Substitutions in a minibinder against a bacterial TGS domain-containing protein

Target sequence: MTAVSPATGEGLEEVRKNLFRLLNVVRVYSKAPGKKPDLAEPFTLRRGSTVMDMAQAVHKDFAQNLKYARIWRPDKFQGQMANREQALEDGDIIELHM

Starting binder: MEEVLRILRRVAAETEDEEARRTAYSLIAEAERQGEFSGAERLEALERIMLSMIDFGAANPEFQPLINRGATLLEAIIAEEEAAN

Folding the sequences together gives this model.
């Protein structure tokens, strides 16, 4: 604990910055059915957000009419169906179906 | 930053909810003041504004797609500032 440099604080500042972003937001990407993911336009959401939260951020029509989603996450999901309550992680690609 | 402010001003003009209007004006004021900071302090101010915008959108579903676009633009601004420093 006392090994941290209190005089400069440089190590603490860099850790704080990384933790702040990692602890607070996720960035997810949309994909239209039959199309490639739109990696140029992320949706920035609070950590803990769900598929339903993403649908709301994309457009009211998705929030009102969502039937199901498909999710891609490296080493975890390869297009499996996800329900509205599915928690999102940073980098997720989500295909919303109305 | 100009587009973020345009979004917030549009919400303030269009909402019929007095609390939402007050929140939008508070965010506008913070967004206009962030230029008075530099380095790490400016990044902290931008991050705080971004998180407040995300929460604002979640609390105001009728404006959430618009507000979230603003928050995403701000995340990009933050990323550029981190890369420049």
């Amino acid at each position: 604990m006392t090994a941290v440099s209190p005089a400069t604080g440089e190590g603490l500042e860099e850790v704080r910055k990384n933790l702040f972003r990692l602890l607070n937001v996720v960035r997810v990407y949309s994909k239209a059915p039959g199309k490639k993911p739109d990696l140029a336009e992320p949706f920035t959401l609070r950590r803990g957000s769900t598929v339903m939260d993403m649908a709301q951020a994309v457009h009211k029509d998705f929030a009102q009419n969502l039937k199901y989603a498909r999710i891609w996450r490296p080493d975890k999901f390869q297009g499996q169906m996800a329900n509205r309550e599915q928690a999102l992680e940073d980098g997720d690609i989500i295909e919303l179906h109305m | 930053m100009e587009e973020v402010l345009r979004i917030l001003r549009r919400v303030a003009a269009e909402t019929e909810d007095e609390e939402a209007r007050r929140t939008a004006y508070s965010l506008i004021a913070e967004a206009e003041r962030q230029g008075e900071f530099s380095g790490a302090e400016r990044l902290e101010a931008l991050e705080r504004i971004m998180l407040s915008m995300i929460d604002f959108g979640a609390a105001n579903p009728e404006f959430q797609p618009l507000i979230n676009r603003g928050a995403t633009l701000l995340e990009a601004i933050i990323a550029e500032e981190e890369a420049a420093n």

The site on this TGS domain-containing protein took in a helix carrying Phe20 and Arg21, strands carrying Val25, Arg27, Thr44 and Arg46, and a helical stretch around Asp53, Gln56 and Ala57. The 85-residue binder met it with helices 3 and 4. Structures and binding effects alike were computed with a model rather than measured.

Each round began from the baseline, meaning the best design up to that point. All substitutions were in the binder, and target residues are labelled as such.

Round 1. In silico, Thr72 to Ser with Glu75 to Tyr, both in helix 4, raised affinity greatly. Glu75 had formed salt bridges with target Arg21 and Arg27, whereas Tyr lay against both and against target Val25. Ser72 still hydrogen bonded to target Thr44 and also bonded to the backbone of target Pro42. An aromatic ring plausibly suited the valine and the long arginine side chains, though neither substitution was tested alone. The pair became the baseline.

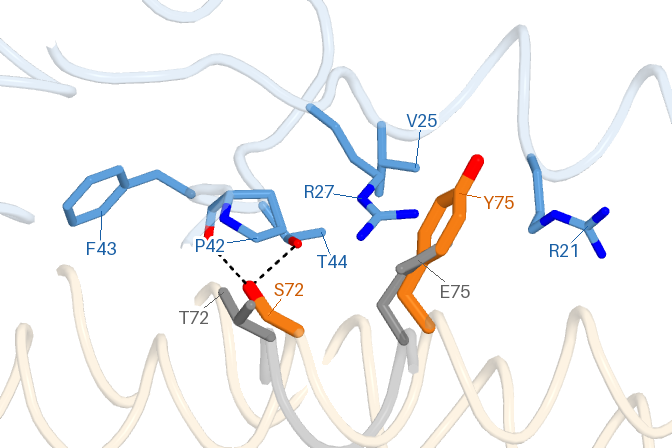
Glu75 to Tyr and Thr72 to Ser, with old side chains in gray, new ones in orange, and target residues including Arg21, Val25, Arg27, Pro42 and Thr44 in blue. Each close-up shows one of several predicted models, with close polar atoms joined by dashes; the text goes by what most predictions agree on, which may be fewer bonds.

Round 2. Computed for Asn68 to Gln with Ile78 to Leu, in helix 4: much weaker binding. Gln68 kept the hydrogen bond to the backbone of target Thr44 and reached target Phe43, while position 78 only grazed target Arg21 either way. Elsewhere, Gln64 lost its bond to target Gln56. The longer amide may have shifted the binder, but the blame could not be divided. Both were dropped.

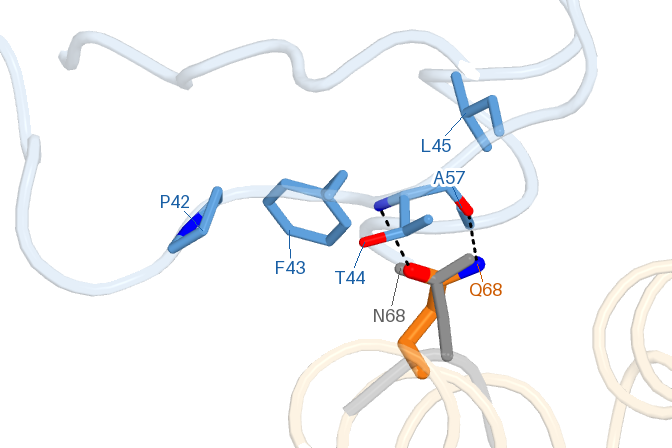
Asn68 to Gln, beside target Phe43, Thr44 and Ala57.

Round 3. It would seem from the model that Leu51 to Ile in helix 3, with Gln64 to Glu in helix 4, left affinity far lower. Leu51 had rested on target Phe20, Asn24 and Arg46, and Gln64 had hydrogen bonded to target Gln56. The variant could not be placed reliably, so there were no new contacts to interpret. The baseline stood.

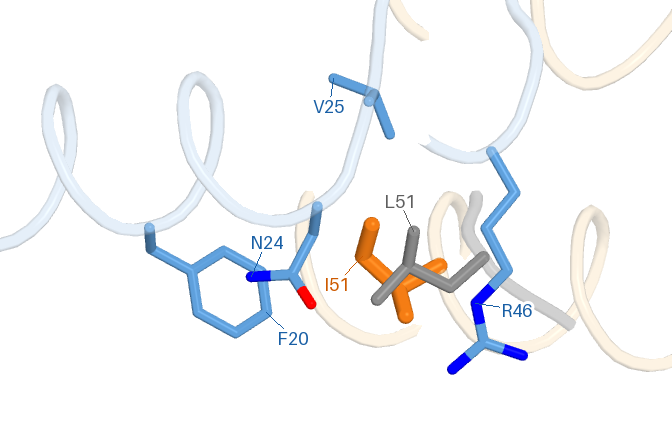
Leu51 to Ile, with target Phe20, Asn24, Val25 and Arg46.

Round 4. The takeaway for Glu47 to Leu, in helix 3: predicted binding deteriorated. Glu had leaned on target Phe20, but Leu sat against target Arg21, and Ile54 lost touch with target Leu45. An acid may simply have been the better neighbor for this basic stretch of the target. Glu47 stayed.

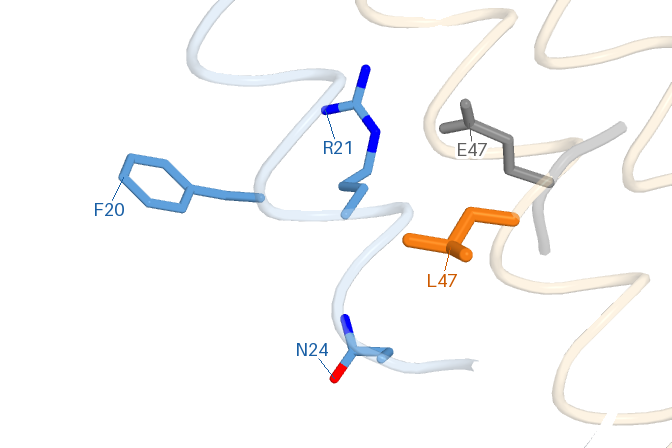
Glu47 to Leu, near target Phe20, Arg21 and Asn24.

Round 5. Once Ala58 to His was in helix 3, modelled affinity was much lower. Ala had just brushed target Gln56, and His found no lasting partner. Glu47 and Leu51 both came off target Phe20, suggesting that the extra bulk disturbed how the helix sat. Ala58 was retained.

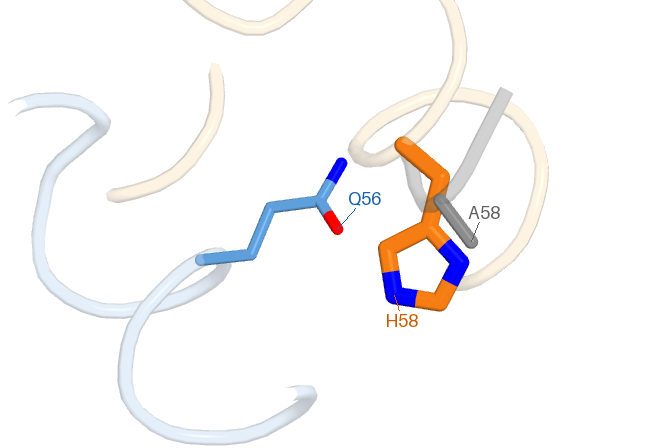
Ala58 to His, with target Gln56.

Round 6. Think of Glu82 to Asp, near the end of helix 4, as a predicted downgrade to binding. The salt bridge to target Arg21 gave way to a glancing contact with target Asn18. Asp carries the same charge but is a methylene shorter, so reach was the likely problem. The baseline kept Glu82.

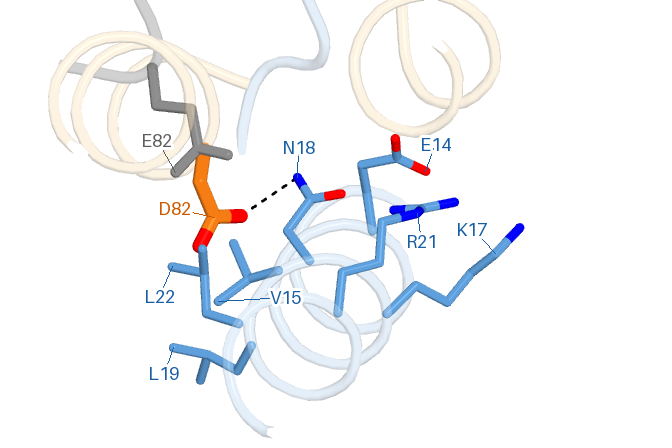
Glu82 to Asp, near target Lys17, Asn18 and Arg21.

Round 7. In silico, Tyr75 to Glu with Ala79 to Tyr lowered affinity sharply. This removed the ring that had covered target Arg21, Val25 and Arg27 and put one a turn further along helix 4, where Ala had no regular partner. No dependable bound structure emerged, leaving the cause open. Neither was kept.

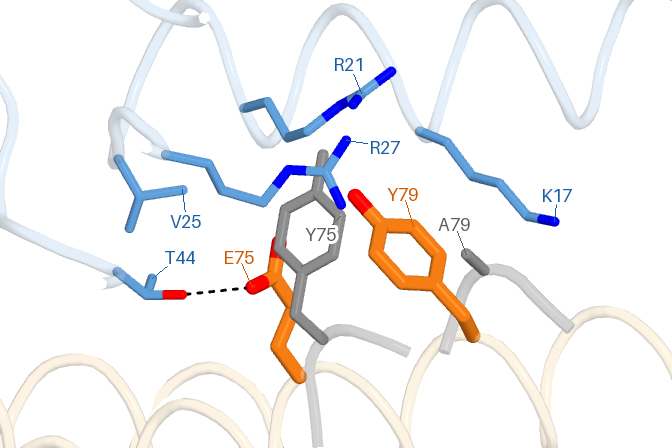
Tyr75 to Glu and Ala79 to Tyr, with target Arg21, Val25 and Arg27.

Round 8. Computed for Ala79 to Glu: tighter binding. A previously idle position now formed a salt bridge with target Arg27, and Ser72 settled against target Pro42. The gain probably came from giving that arginine an acidic partner again while leaving Tyr75 in place. Glu79 joined the baseline.

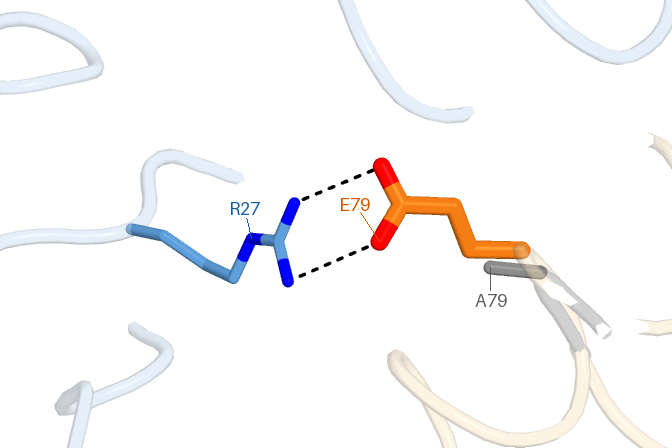
Ala79 to Glu, with target Arg27.

Round 9. It would seem that Gln64 to Arg left predicted affinity higher. Arg preserved the hydrogen bond to target Gln56 and the contact with target Ala57, and added a salt bridge to target Asp53. Its length and positive charge apparently suited that acid. This would also fit the poor showing of Glu64 in round 3, although Leu51 changed there too. Arg64 was carried forward.

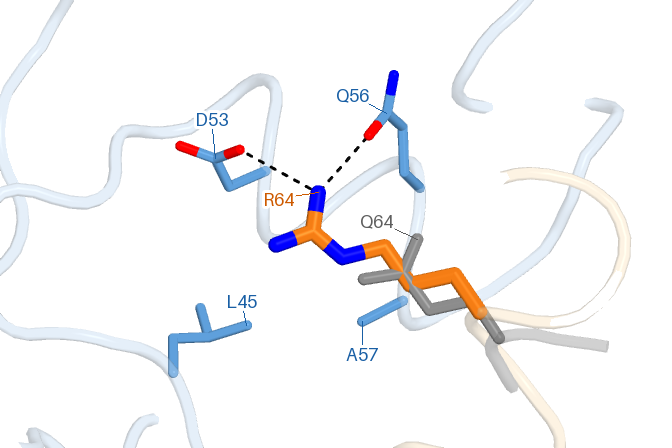
Gln64 to Arg, beside target Asp53, Gln56 and Ala57.

Round 10. The takeaway for Asn68 to Trp: modelled binding deteriorated badly. Trp lay against target Leu45 and Ala57 but gave up the hydrogen bond to the backbone of target Thr44, and Arg64 lost its bridge to target Asp53. The large ring seemingly crowded out polar interactions worth more than its own packing. Asn68 stayed.

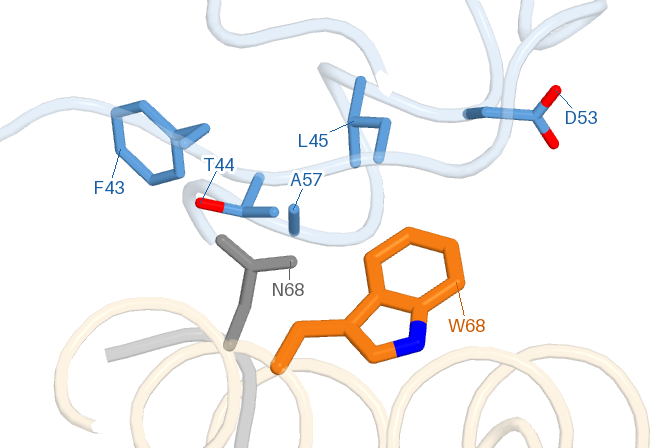
Asn68 to Trp, among target Thr44, Leu45, Asp53 and Ala57.

Round 11. Once Leu43 to Thr was in helix 3, expected affinity was about the same. Leu had skimmed target Lys17 and Thr skimmed target Arg21, so the position was probably too peripheral for this swap to matter. The baseline kept Leu43.

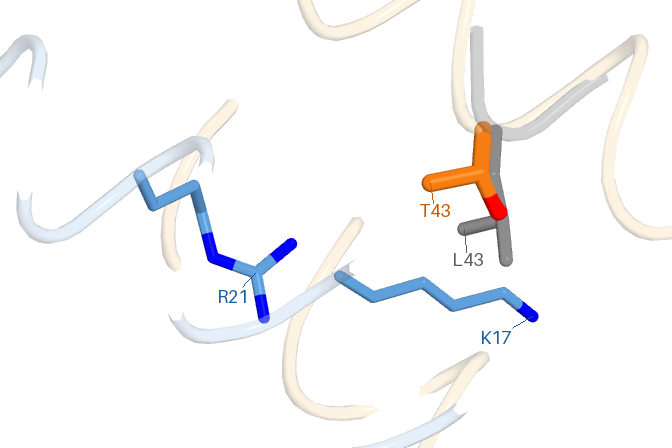
Leu43 to Thr, near target Lys17 and Arg21.

Round 12. Think of Pro65 to Met, in helix 4, as a large downgrade to computed binding. Pro had nestled against target Ala57, Val58 and His59, while Met made only faint contact with the first two. A compact, rigid ring likely fitted this surface better than a flexible chain, and may also have shaped the start of the helix. Pro65 remained.

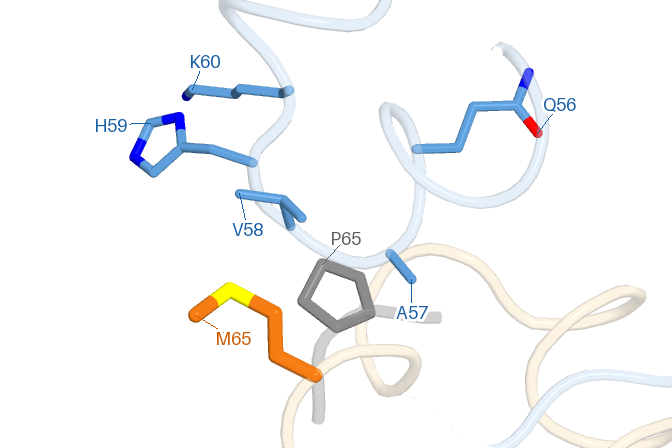
Pro65 to Met, with target Ala57, Val58 and His59.

Round 13. In silico, Asn68 to Asp lowered affinity greatly. Asp still bonded to the backbone of target Thr44 and added contact with target Phe43, but Ser72 lost its own bond to the backbone of target Thr44. Those changes hardly explained so large a drop, and the cost of partly burying a charge may have contributed. Asp was discarded.

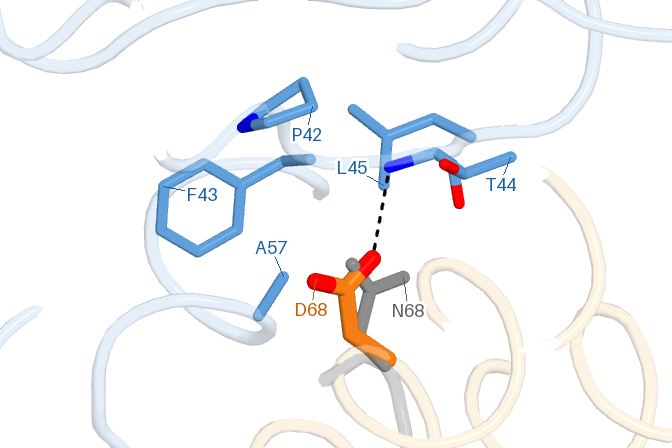
Asn68 to Asp, beside target Phe43, Thr44 and Ala57.

Round 14. Computed for Ser72 to Tyr: weaker binding. Ser had hydrogen bonded to the backbone of target Pro42 and to both backbone and side chain of target Thr44. Tyr instead stretched over target Glu41 and Pro42 to the backbone of target Ala40. A hydroxyl held close to the helix seemed the better match for the strand, and Ser72 stayed.

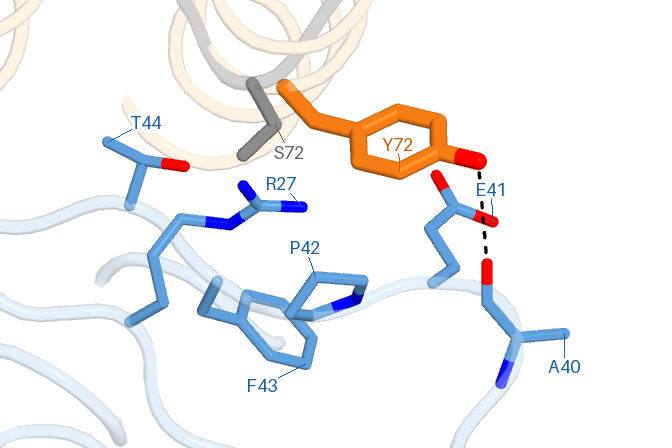
Ser72 to Tyr, with target Ala40, Glu41, Pro42 and Thr44.

Round 15. It would seem that Gln34 to Glu with Tyr75 to Glu left modelled affinity far lower. Position 34, in helix 2, had no consistent target contact in either form. Glu75 regained salt bridges to target Arg21 and Arg27 but lacked the contact with target Val25, and Ser72 lost a bond to target Thr44. That pointed to the missing ring, without excluding an indirect effect of Glu34. Both were dropped.

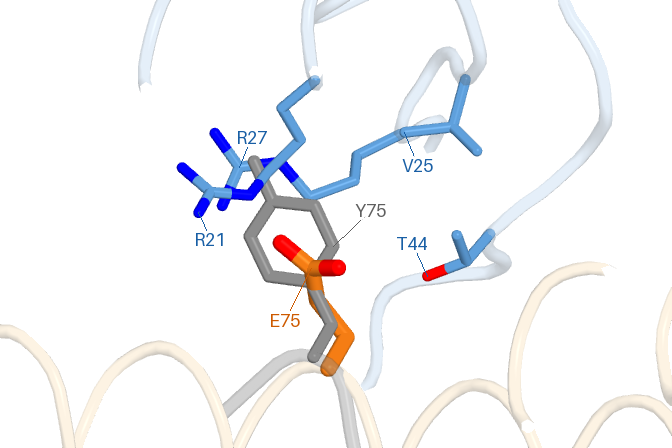
Tyr75 to Glu, among target Arg21, Val25, Arg27 and Thr44.

Round 16. The takeaway for Ile54 to His, in helix 3: predicted binding deteriorated steeply. Ile had rested on target Thr44 and Leu45. His kept these contacts, reached target Arg46 and hydrogen bonded to target Thr44, but Arg64 slipped off target Ala57 and Ser72 lost its bond to target Pro42. A polar ring probably fitted less well than an aliphatic side chain, despite the added contacts. Ile54 was retained.

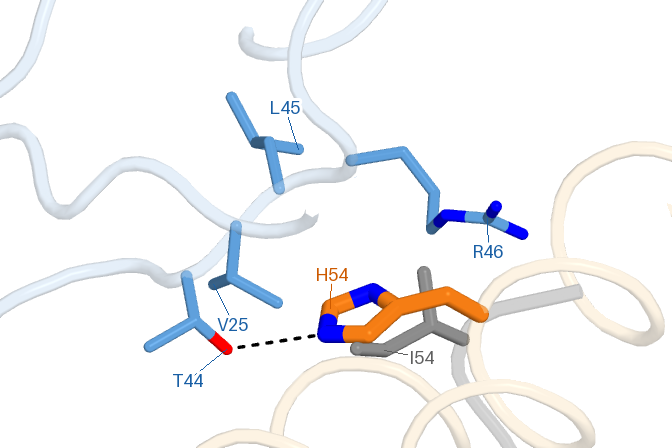
Ile54 to His, with target Val25, Thr44, Leu45 and Arg46.

The best design was the one from round 9, carrying Gln64 to Arg, Thr72 to Ser, Glu75 to Tyr and Ala79 to Glu. It was predicted to bind far better than the start, with a confidently modelled interface.

Final binder: MEEVLRILRRVAAETEDEEARRTAYSLIAEAERQGEFSGAERLEALERIMLSMIDFGAANPEFRPLINRGASLLYAIIEEEEAAN

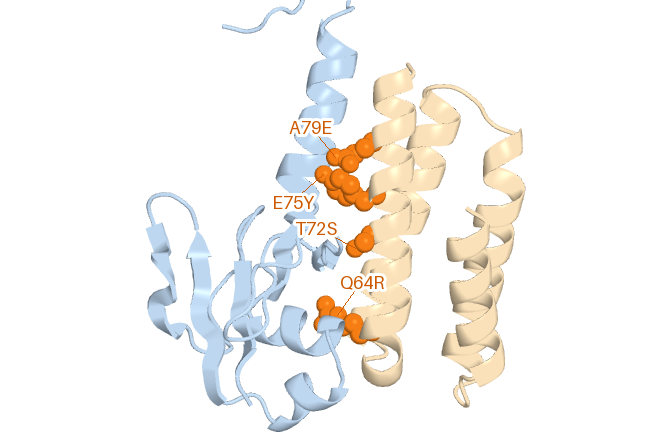
The whole final complex, with the target in pale blue, the binder in pale orange and side chains that differ from the start as orange spheres.

For this target, the predictions favored a helix 4 with an aromatic Tyr75 over target Arg21, Val25 and Arg27, backed by long acids, Glu79 and Glu82, that could reach those arginines. They favored small, neutral hydrogen bonders, Asn68 and Ser72, along the target's Thr44 strand, a long cation at 64 for target Asp53, and compact Pro65 against target Ala57 to His59.

On helix 3, the favored design kept Glu47, Met50 and Leu51 on target Phe20, aliphatic Ile54 on the strand, and Asp55 paired with target Arg46, although Met50 and Asp55 were never varied. The predictions argued against bulk at 58, 68 or 72, an acid at 68, Leu at 47, His at 54, a flexible chain at 65 and a shortened acid at 82.